# Designing a minibinder for a response regulator receiver domain

The target was a response regulator receiver modulated serine phosphatase from the Microgenomates group, represented by a sequence that may cover just one domain.

Target sequence: MDEPTTPTLTSNPVSQQPSVTSSAEPKAATGKKVLIIEDDVFIRDLYEMQAKKMGYQVITADNGEEGINKAKANPPDLLLTDLMLPKLDGISIVKMFKSDPTLSKTSCLIITNLEDATKEKEALAVGASAYILKIKNTPSKVVEMFKNYI

Starting 73-residue minibinder: GFLDRLARFARRFPMQGAYLLYRIASNPKLSPETRRQAEKLIREFRAKMPELGAQVAEAYREYLRRNGGKPPQ

Modelled complex:
Amino acid sequence: MDEPTTPTLTSNPVSQQPSVTSSAEPKAATGKKVLIIEDDVFIRDLYEMQAKKMGYQVITADNGEEGINKAKANPPDLLLTDLMLPKLDGISIVKMFKSDPTLSKTSCLIITNLEDATKEKEALAVGASAYILKIKNTPSKVVEMFKNYI
Amino acid sequence: GFLDRLARFARRFPMQGAYLLYRIASNPKLSPETRRQAEKLIREFRAKMPELGAQVAEAYREYLRRNGGKPPQ
Repeated sequence: MDEPTTPTLTSNPVSQQPSVTSSAEPKAATGKKVLIIEDDVFIRDLYEMQAKKMGYQVITADNGEEGINKAKANPPDLLLTDLMLPKLDGISIVKMFKSDPTLSKTSCLIITNLEDATKEKEALAVGASAYILKIKNTPSKVVEMFKNYI
Repeated sequence: GFLDRLARFARRFPMQGAYLLYRIASNPKLSPETRRQAEKLIREFRAKMPELGAQVAEAYREYLRRNGGKPPQ
């Protein structure tokens, strides 16, 4: 039962990492910043956990105002926002991103439980790159999609 | 009852429903029968949606760790 030790901990081979450099840049997602706006702590934790596993730098917010403030302080490469948030909803957040010159290059994805073709059209019209249904997409699948928009 | 309604809710909102079932199953103030029924529903959820079930289970263990609970063995 020596499971606590990974192969890289068995002395030596040198310090390395067999494939350490071989994929360095191919993890194009490594180092990219993702902001996740979701008011449900558990759902937010689900997405954060998956995004960190994929190598993203993750910033979270539990409401739109906090999310916008954090984005202005440190512009992300990608926004994942829930559509239905109290006070400032996801469509309004995307509008604010696209109207702010420092945030307009951020790719904006909306996640939601609301399957509504009118809301989907509205989201895309204000500049969202995708309108994603939570029921059809596990958190890992959503995070896997990020590379298509960064 | 309540767990039947929660099971119907979880079919429409699997992430939120499963999270609530985990909270019920791990709540020592609830009866053992209620906790066992929630555990049965969790097993059914994981069988029906294995990929999401694994992700939720991992996240819930981390949630417990952050909030003073210990992860299950």

The site on the target spanned Asp40 to Lys53, which includes the hydrophobic Phe42, Ile43, Leu46 and Met49, together with Asn113 and the stretch from Lys134 to Lys141. The binder faced it with helices 2 and 4 and a loop.

All structures were predicted, and the effect of each edit was inferred from those models rather than measured. Each design was made from, and compared with, the best one so far, called the reference. Edits always refer to the binder.

## The polar contacts and the binder's loop

The first design combined E51L and E58W, and its predicted affinity was far lower. In the reference, Glu51 hydrogen-bonded to the target's Thr138 and Ser140, while Glu58 lay against the target's Met49 and formed a salt bridge with its Lys53. Neither replacement carries a carboxylate to do the same, although the variant's pose was too uncertain to show which loss mattered.

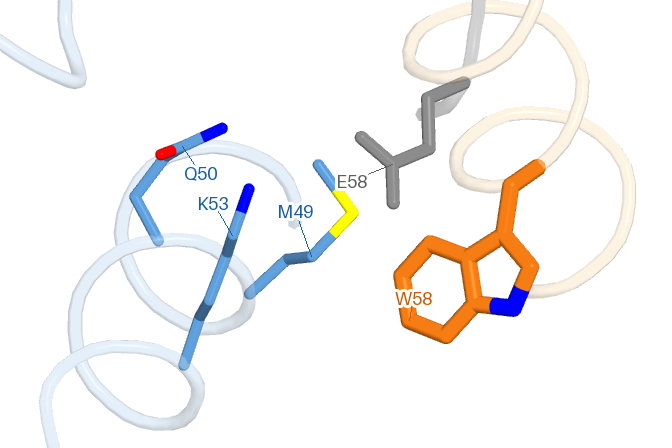
E58W near the target's Met49, Gln50 and Lys53, with the old side chain gray, the new one orange and target residues blue. In every panel, a dashed line is a polar contact in that particular model; the text goes by what most predictions agree on, which may be fewer bonds.

Q16K with E58K was expected to give a much weaker binder. Gln16 had rested on the target's Ile43, and Lys58 would bring a positive charge toward the target's Lys53. Repulsion was a plausible cause, but the model offered no reliable placement, and Lys16 may have contributed.

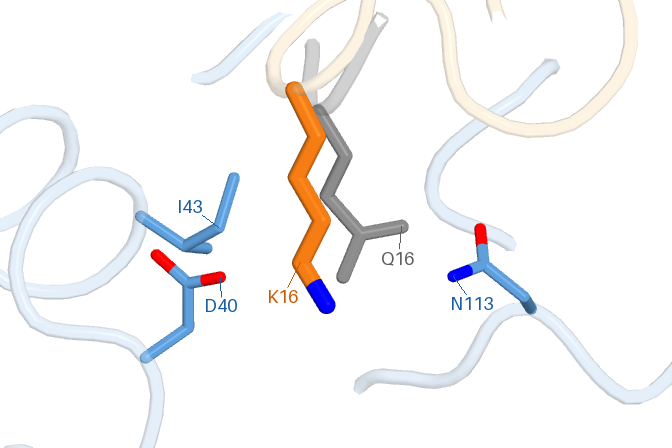
Q16K, overlaid on the reference pose, near the target's Asp40, Ile43 and Asn113.

F13W, made alone, came out behind in the prediction. Phe13, in the binder's loop, had packed against the target's Asn113. The larger indole may have fitted poorly there, though the variant could not be placed with confidence.

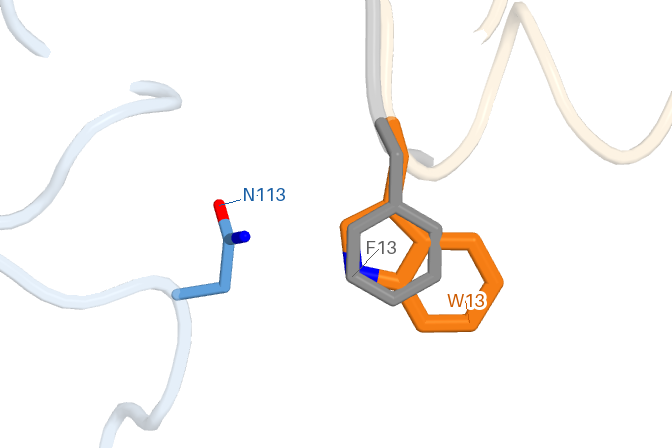
F13W, overlaid on the reference pose, beside the target's Asn113.

## Around the target's Ile135 and Pro139

R11E and L52F together were predicted to stabilize the complex. Position 11, in helix 1, only grazed the target's Ile135 with either side chain. In helix 4, Leu52 had touched the target's Pro139, whereas Phe52 spread across Ile135, Asn137 and Thr138, and the binder's Glu51 lost its hold on Thr138. The broad aromatic face was the likelier source of the gain, but the edits were not separated. Both were carried into the new reference.

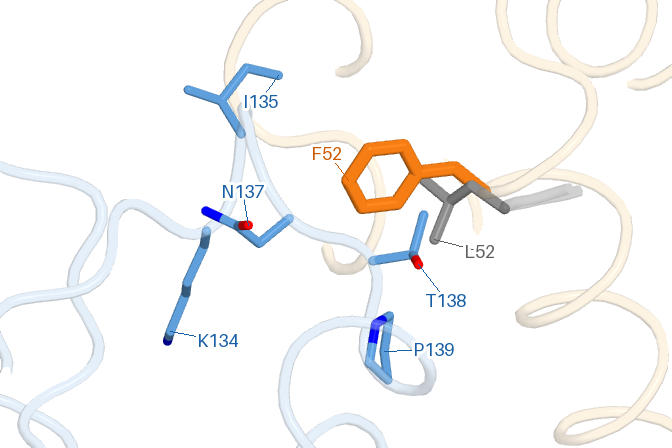
L52F against the target's Ile135, Asn137, Thr138 and Pro139.

A design with M15F and F52Q underperformed badly in silico. Met15, in helix 2, had nestled among the target's Ile43, Leu46, Lys134 and Pro139. A rigid ring might not follow that space as flexible methionine did, and Gln52 gave up the aromatic surface. With no trustworthy pose, both explanations remained tentative.

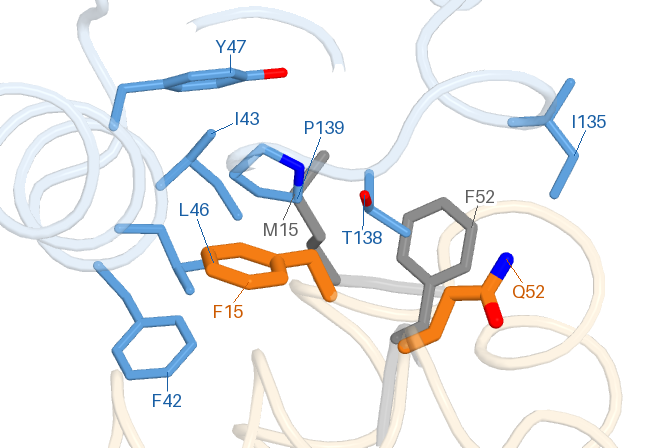
M15F and F52Q, overlaid on the reference pose, among the target's Ile43, Leu46, Ile135 and Pro139.

## Helix 4 along the site

Pairing E58I with Y60K lowered predicted affinity sharply. Isoleucine could not keep the salt bridge to the target's Lys53, and lysine replaced a ring that had leaned on the target's Phe42 in the starting design. The model did not settle on a binding mode.

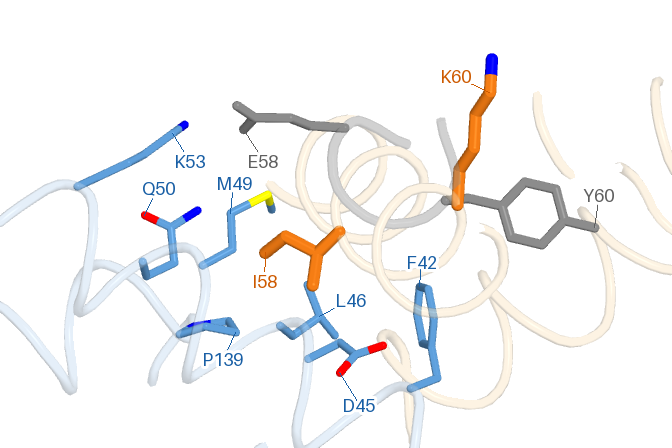
E58I and Y60K, overlaid on the reference pose, near the target's Phe42, Met49 and Lys53.

E58D with Y63E also finished far behind in the prediction. Asp58 kept the negative charge but lost the bridge to the target's Lys53 and only brushed Met49, suggesting that side-chain length mattered too. Tyr63 had been in marginal contact with the target's Asp45, while Glu63 skimmed Phe42. An added carboxylate near Asp45 may also have been unfavorable.

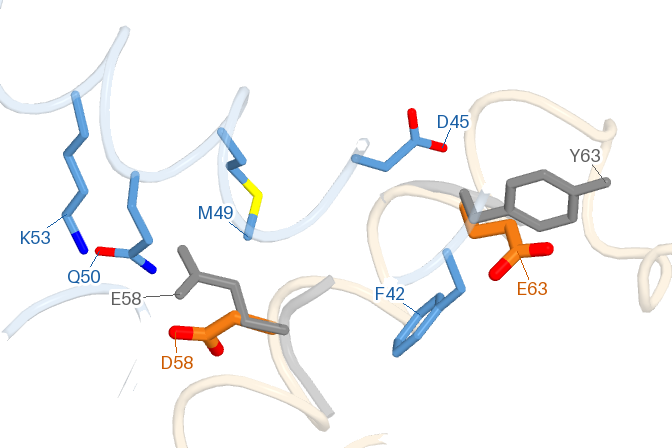
E58D and Y63E near the target's Phe42, Asp45, Met49 and Lys53.

F52D and Q55W were predicted to destabilize the complex severely. Gln55 had hydrogen-bonded to the target's Thr138 and Ser140, including the Ser140 backbone, a network that tryptophan was unlikely to reproduce. Asp52 put a small, charged group where the ring had packed. No dependable pose emerged to distinguish these effects.

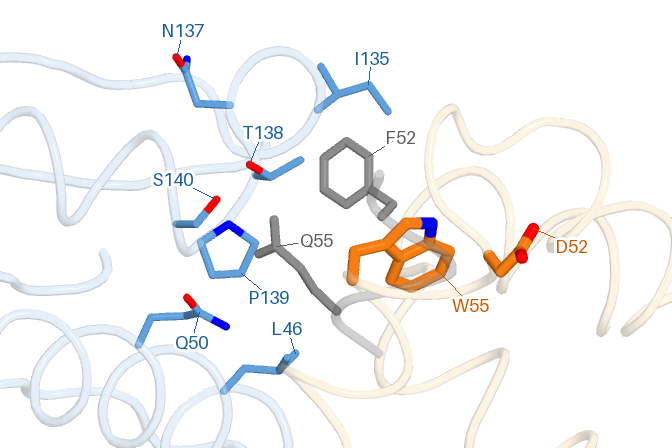
F52D and Q55W, overlaid on the reference pose, near the target's Ile135, Thr138 and Ser140.

The design carrying E11Q and F52I was expected to bind much more weakly, and its placement was uncertain. Glu11 had hardly touched the target, so suspicion fell mainly on Ile52. Although hydrophobic, its smaller, β-branched side chain might not cover the target's Ile135, Asn137 and Thr138 as phenylalanine did.

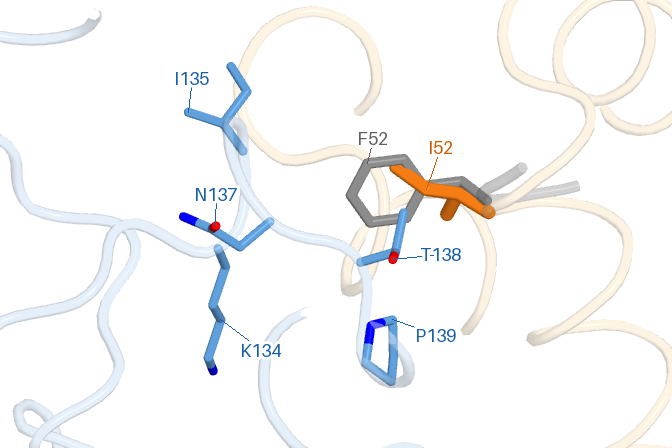
F52I beside the target's Ile135, Asn137, Thr138 and Pro139.

## Around the target's Phe42 and Asp45

With Y19W and R66Q, predicted affinity fell steeply. Trp19, in helix 2, packed on the target's Phe42 just as Tyr19 had. Gln66 made no lasting contact, whereas Arg66 had formed a salt bridge with the target's Asp45 in the starting design. This pair alone could not show which edit was responsible.

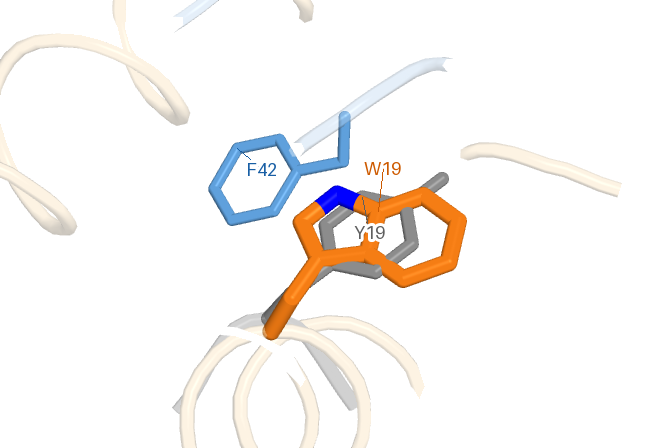
Y19W against the target's Phe42.

A59L by itself underperformed by a wide margin in silico. Ala59 had sat in helix 4 against the target's Phe42 and Leu46. The variant had no convincing pose, leaving it unclear how the larger side chain had upset the model.

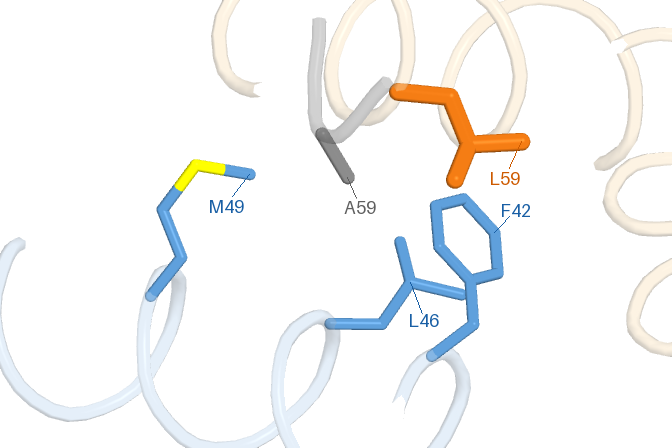
A59L, overlaid on the reference pose, facing the target's Phe42, Leu46 and Met49.

A59L combined with E62H came out ahead in the prediction. Leu59 kept alanine's contacts with the target's Phe42 and Leu46 and added Asp45 and Met49. His62 only grazed Met49, on which Glu62 had packed. The binder's Tyr63 now lay against the target's Phe42 and Asp45 and hydrogen-bonded to the latter.

Since A59L alone had fared poorly, E62H made the difference in this background, perhaps by letting helix 4 settle so that leucine fitted. E62H was never tried alone. Both edits entered the reference.

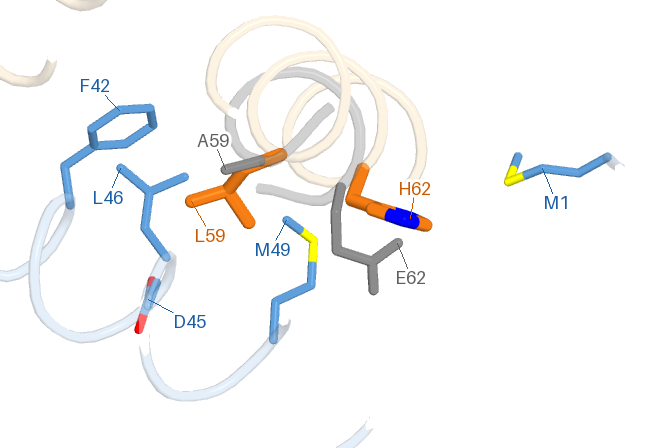
A59L and E62H by the target's Phe42, Asp45, Leu46 and Met49.

L59S was expected to make a far weaker binder. Serine reached only the target's Phe42 and Leu46, and the binder's Tyr63 lost its contacts with Asp45. The binder's His62 gained packing on the target's Met49, and Arg66 bridged to Asp45, but these evidently did not compensate. With His62 present, the position appeared to favor a larger nonpolar side chain.

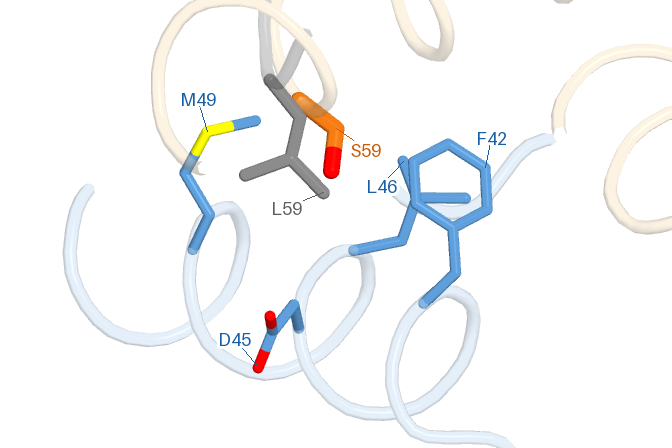
L59S facing the target's Phe42, Asp45, Leu46 and Met49.

E58Q with L59M was predicted to destabilize the complex greatly. The binder shifted, and neutral Gln58 made only glancing contact with the target's Met49, Gln50 and Lys53. Met59 retained just Phe42 and Leu46 as partners, and Tyr63 again let go of the target's Asp45. The missing charge, the loss of leucine's branched shape, or both could have been responsible.

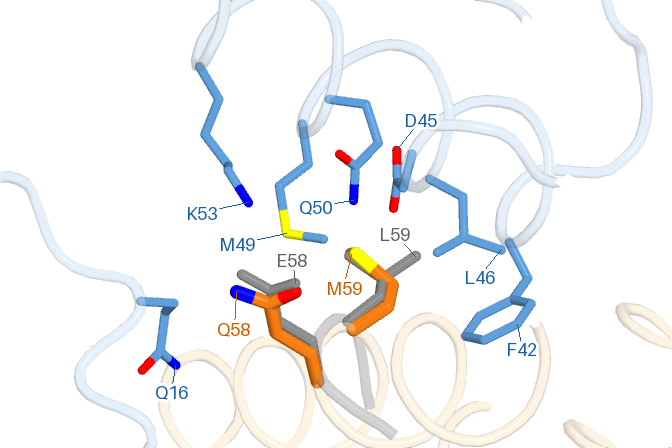
E58Q and L59M, with the old binder overlaid on the new pose, near the target's Phe42, Leu46, Met49 and Lys53.

## Helix 2 and its neighbors

L20A outperformed the reference in silico and was carried forward. Neither leucine nor alanine at this helix 2 position touched the target consistently, so direct contacts did not explain the gain. The pose shifted, and the smaller side chain may have acted through the binder's own packing.

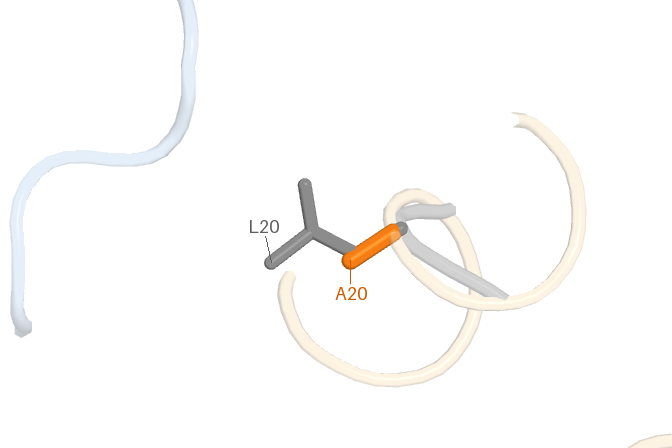
L20A, with the old binder overlaid on the new pose and no target residue close enough to draw.

Y19W, now made alone, gave a much lower predicted affinity. Both rings packed on the target's Phe42, so the contacts did not reveal the cause. Tryptophan's bulk or the missing hydroxyl may have mattered, and the earlier result with R66Q could not simply be blamed on losing arginine.

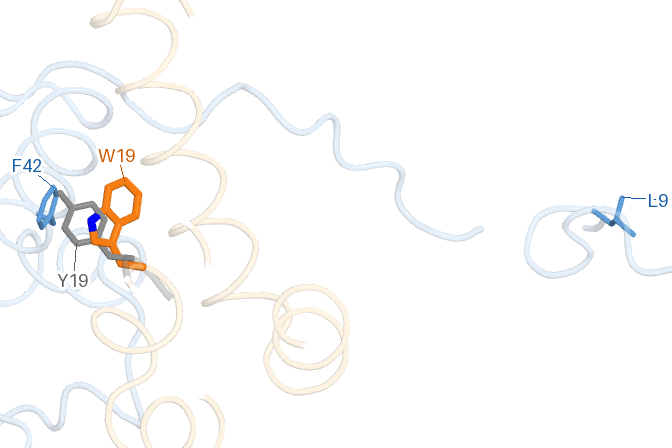
Y19W beside the target's Phe42.

F13Y together with V56A fell far behind in the prediction, without a reliable pose. Tyrosine added a hydroxyl to the ring that had met the target's Asn113, while alanine shortened a helix 4 side chain that had packed on the target's Phe42. Either could have disturbed a close fit.

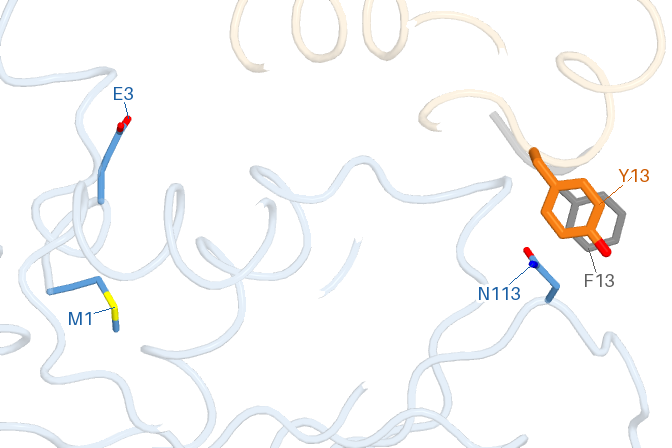
F13Y near the target's Asn113.

## What the target asked of a binder

The best design carried R11E, L20A, L52F, A59L and E62H. It was predicted to be a far stronger binder than the starting design, with a confidently modelled interface.

Final sequence: GFLDRLARFAERFPMQGAYALYRIASNPKLSPETRRQAEKLIREFRAKMPEFGAQVAELYRHYLRRNGGKPPQ

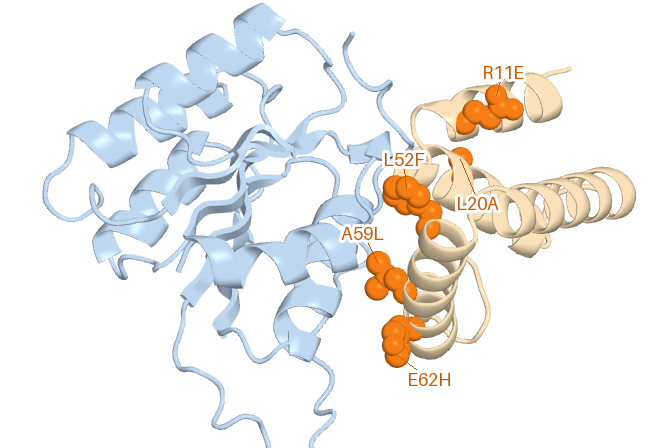
The final complex, with the target pale blue, the binder pale orange and the side chains that differ from the start as orange spheres.

The predictions favored a closely fitted hydrophobic center. The binder's Tyr19, Val56, Leu59 and Tyr63 gathered around the target's Phe42, with leucine favored at 59 only alongside His62. Flexible Met15 reached the target's Ile43, Leu46, Lys134 and Pro139. Aromatic Phe52 covered the target's Ile135 and Asn137 to Pro139, while Phe13 met Asn113. Away from the interface, small Ala20 was preferred to leucine.

Around that center, the favored design placed polar side chains against matching partners on the target: Gln16 with Asp40, Glu51 with Lys141, Gln55 with Thr138 and Ser140, Glu58 with Lys53, and Tyr63 with Asp45. Position 58 seemed to need both glutamate's charge and its reach, although every replacement there came with a second edit.

The predictions argued most directly against tryptophan at 13 or 19, serine at 59, and Leu59 with Glu62 still in place. Less certainly, because the edits were paired, they discouraged replacing Met15, Phe52, Gln55 or Glu58, or shortening Val56.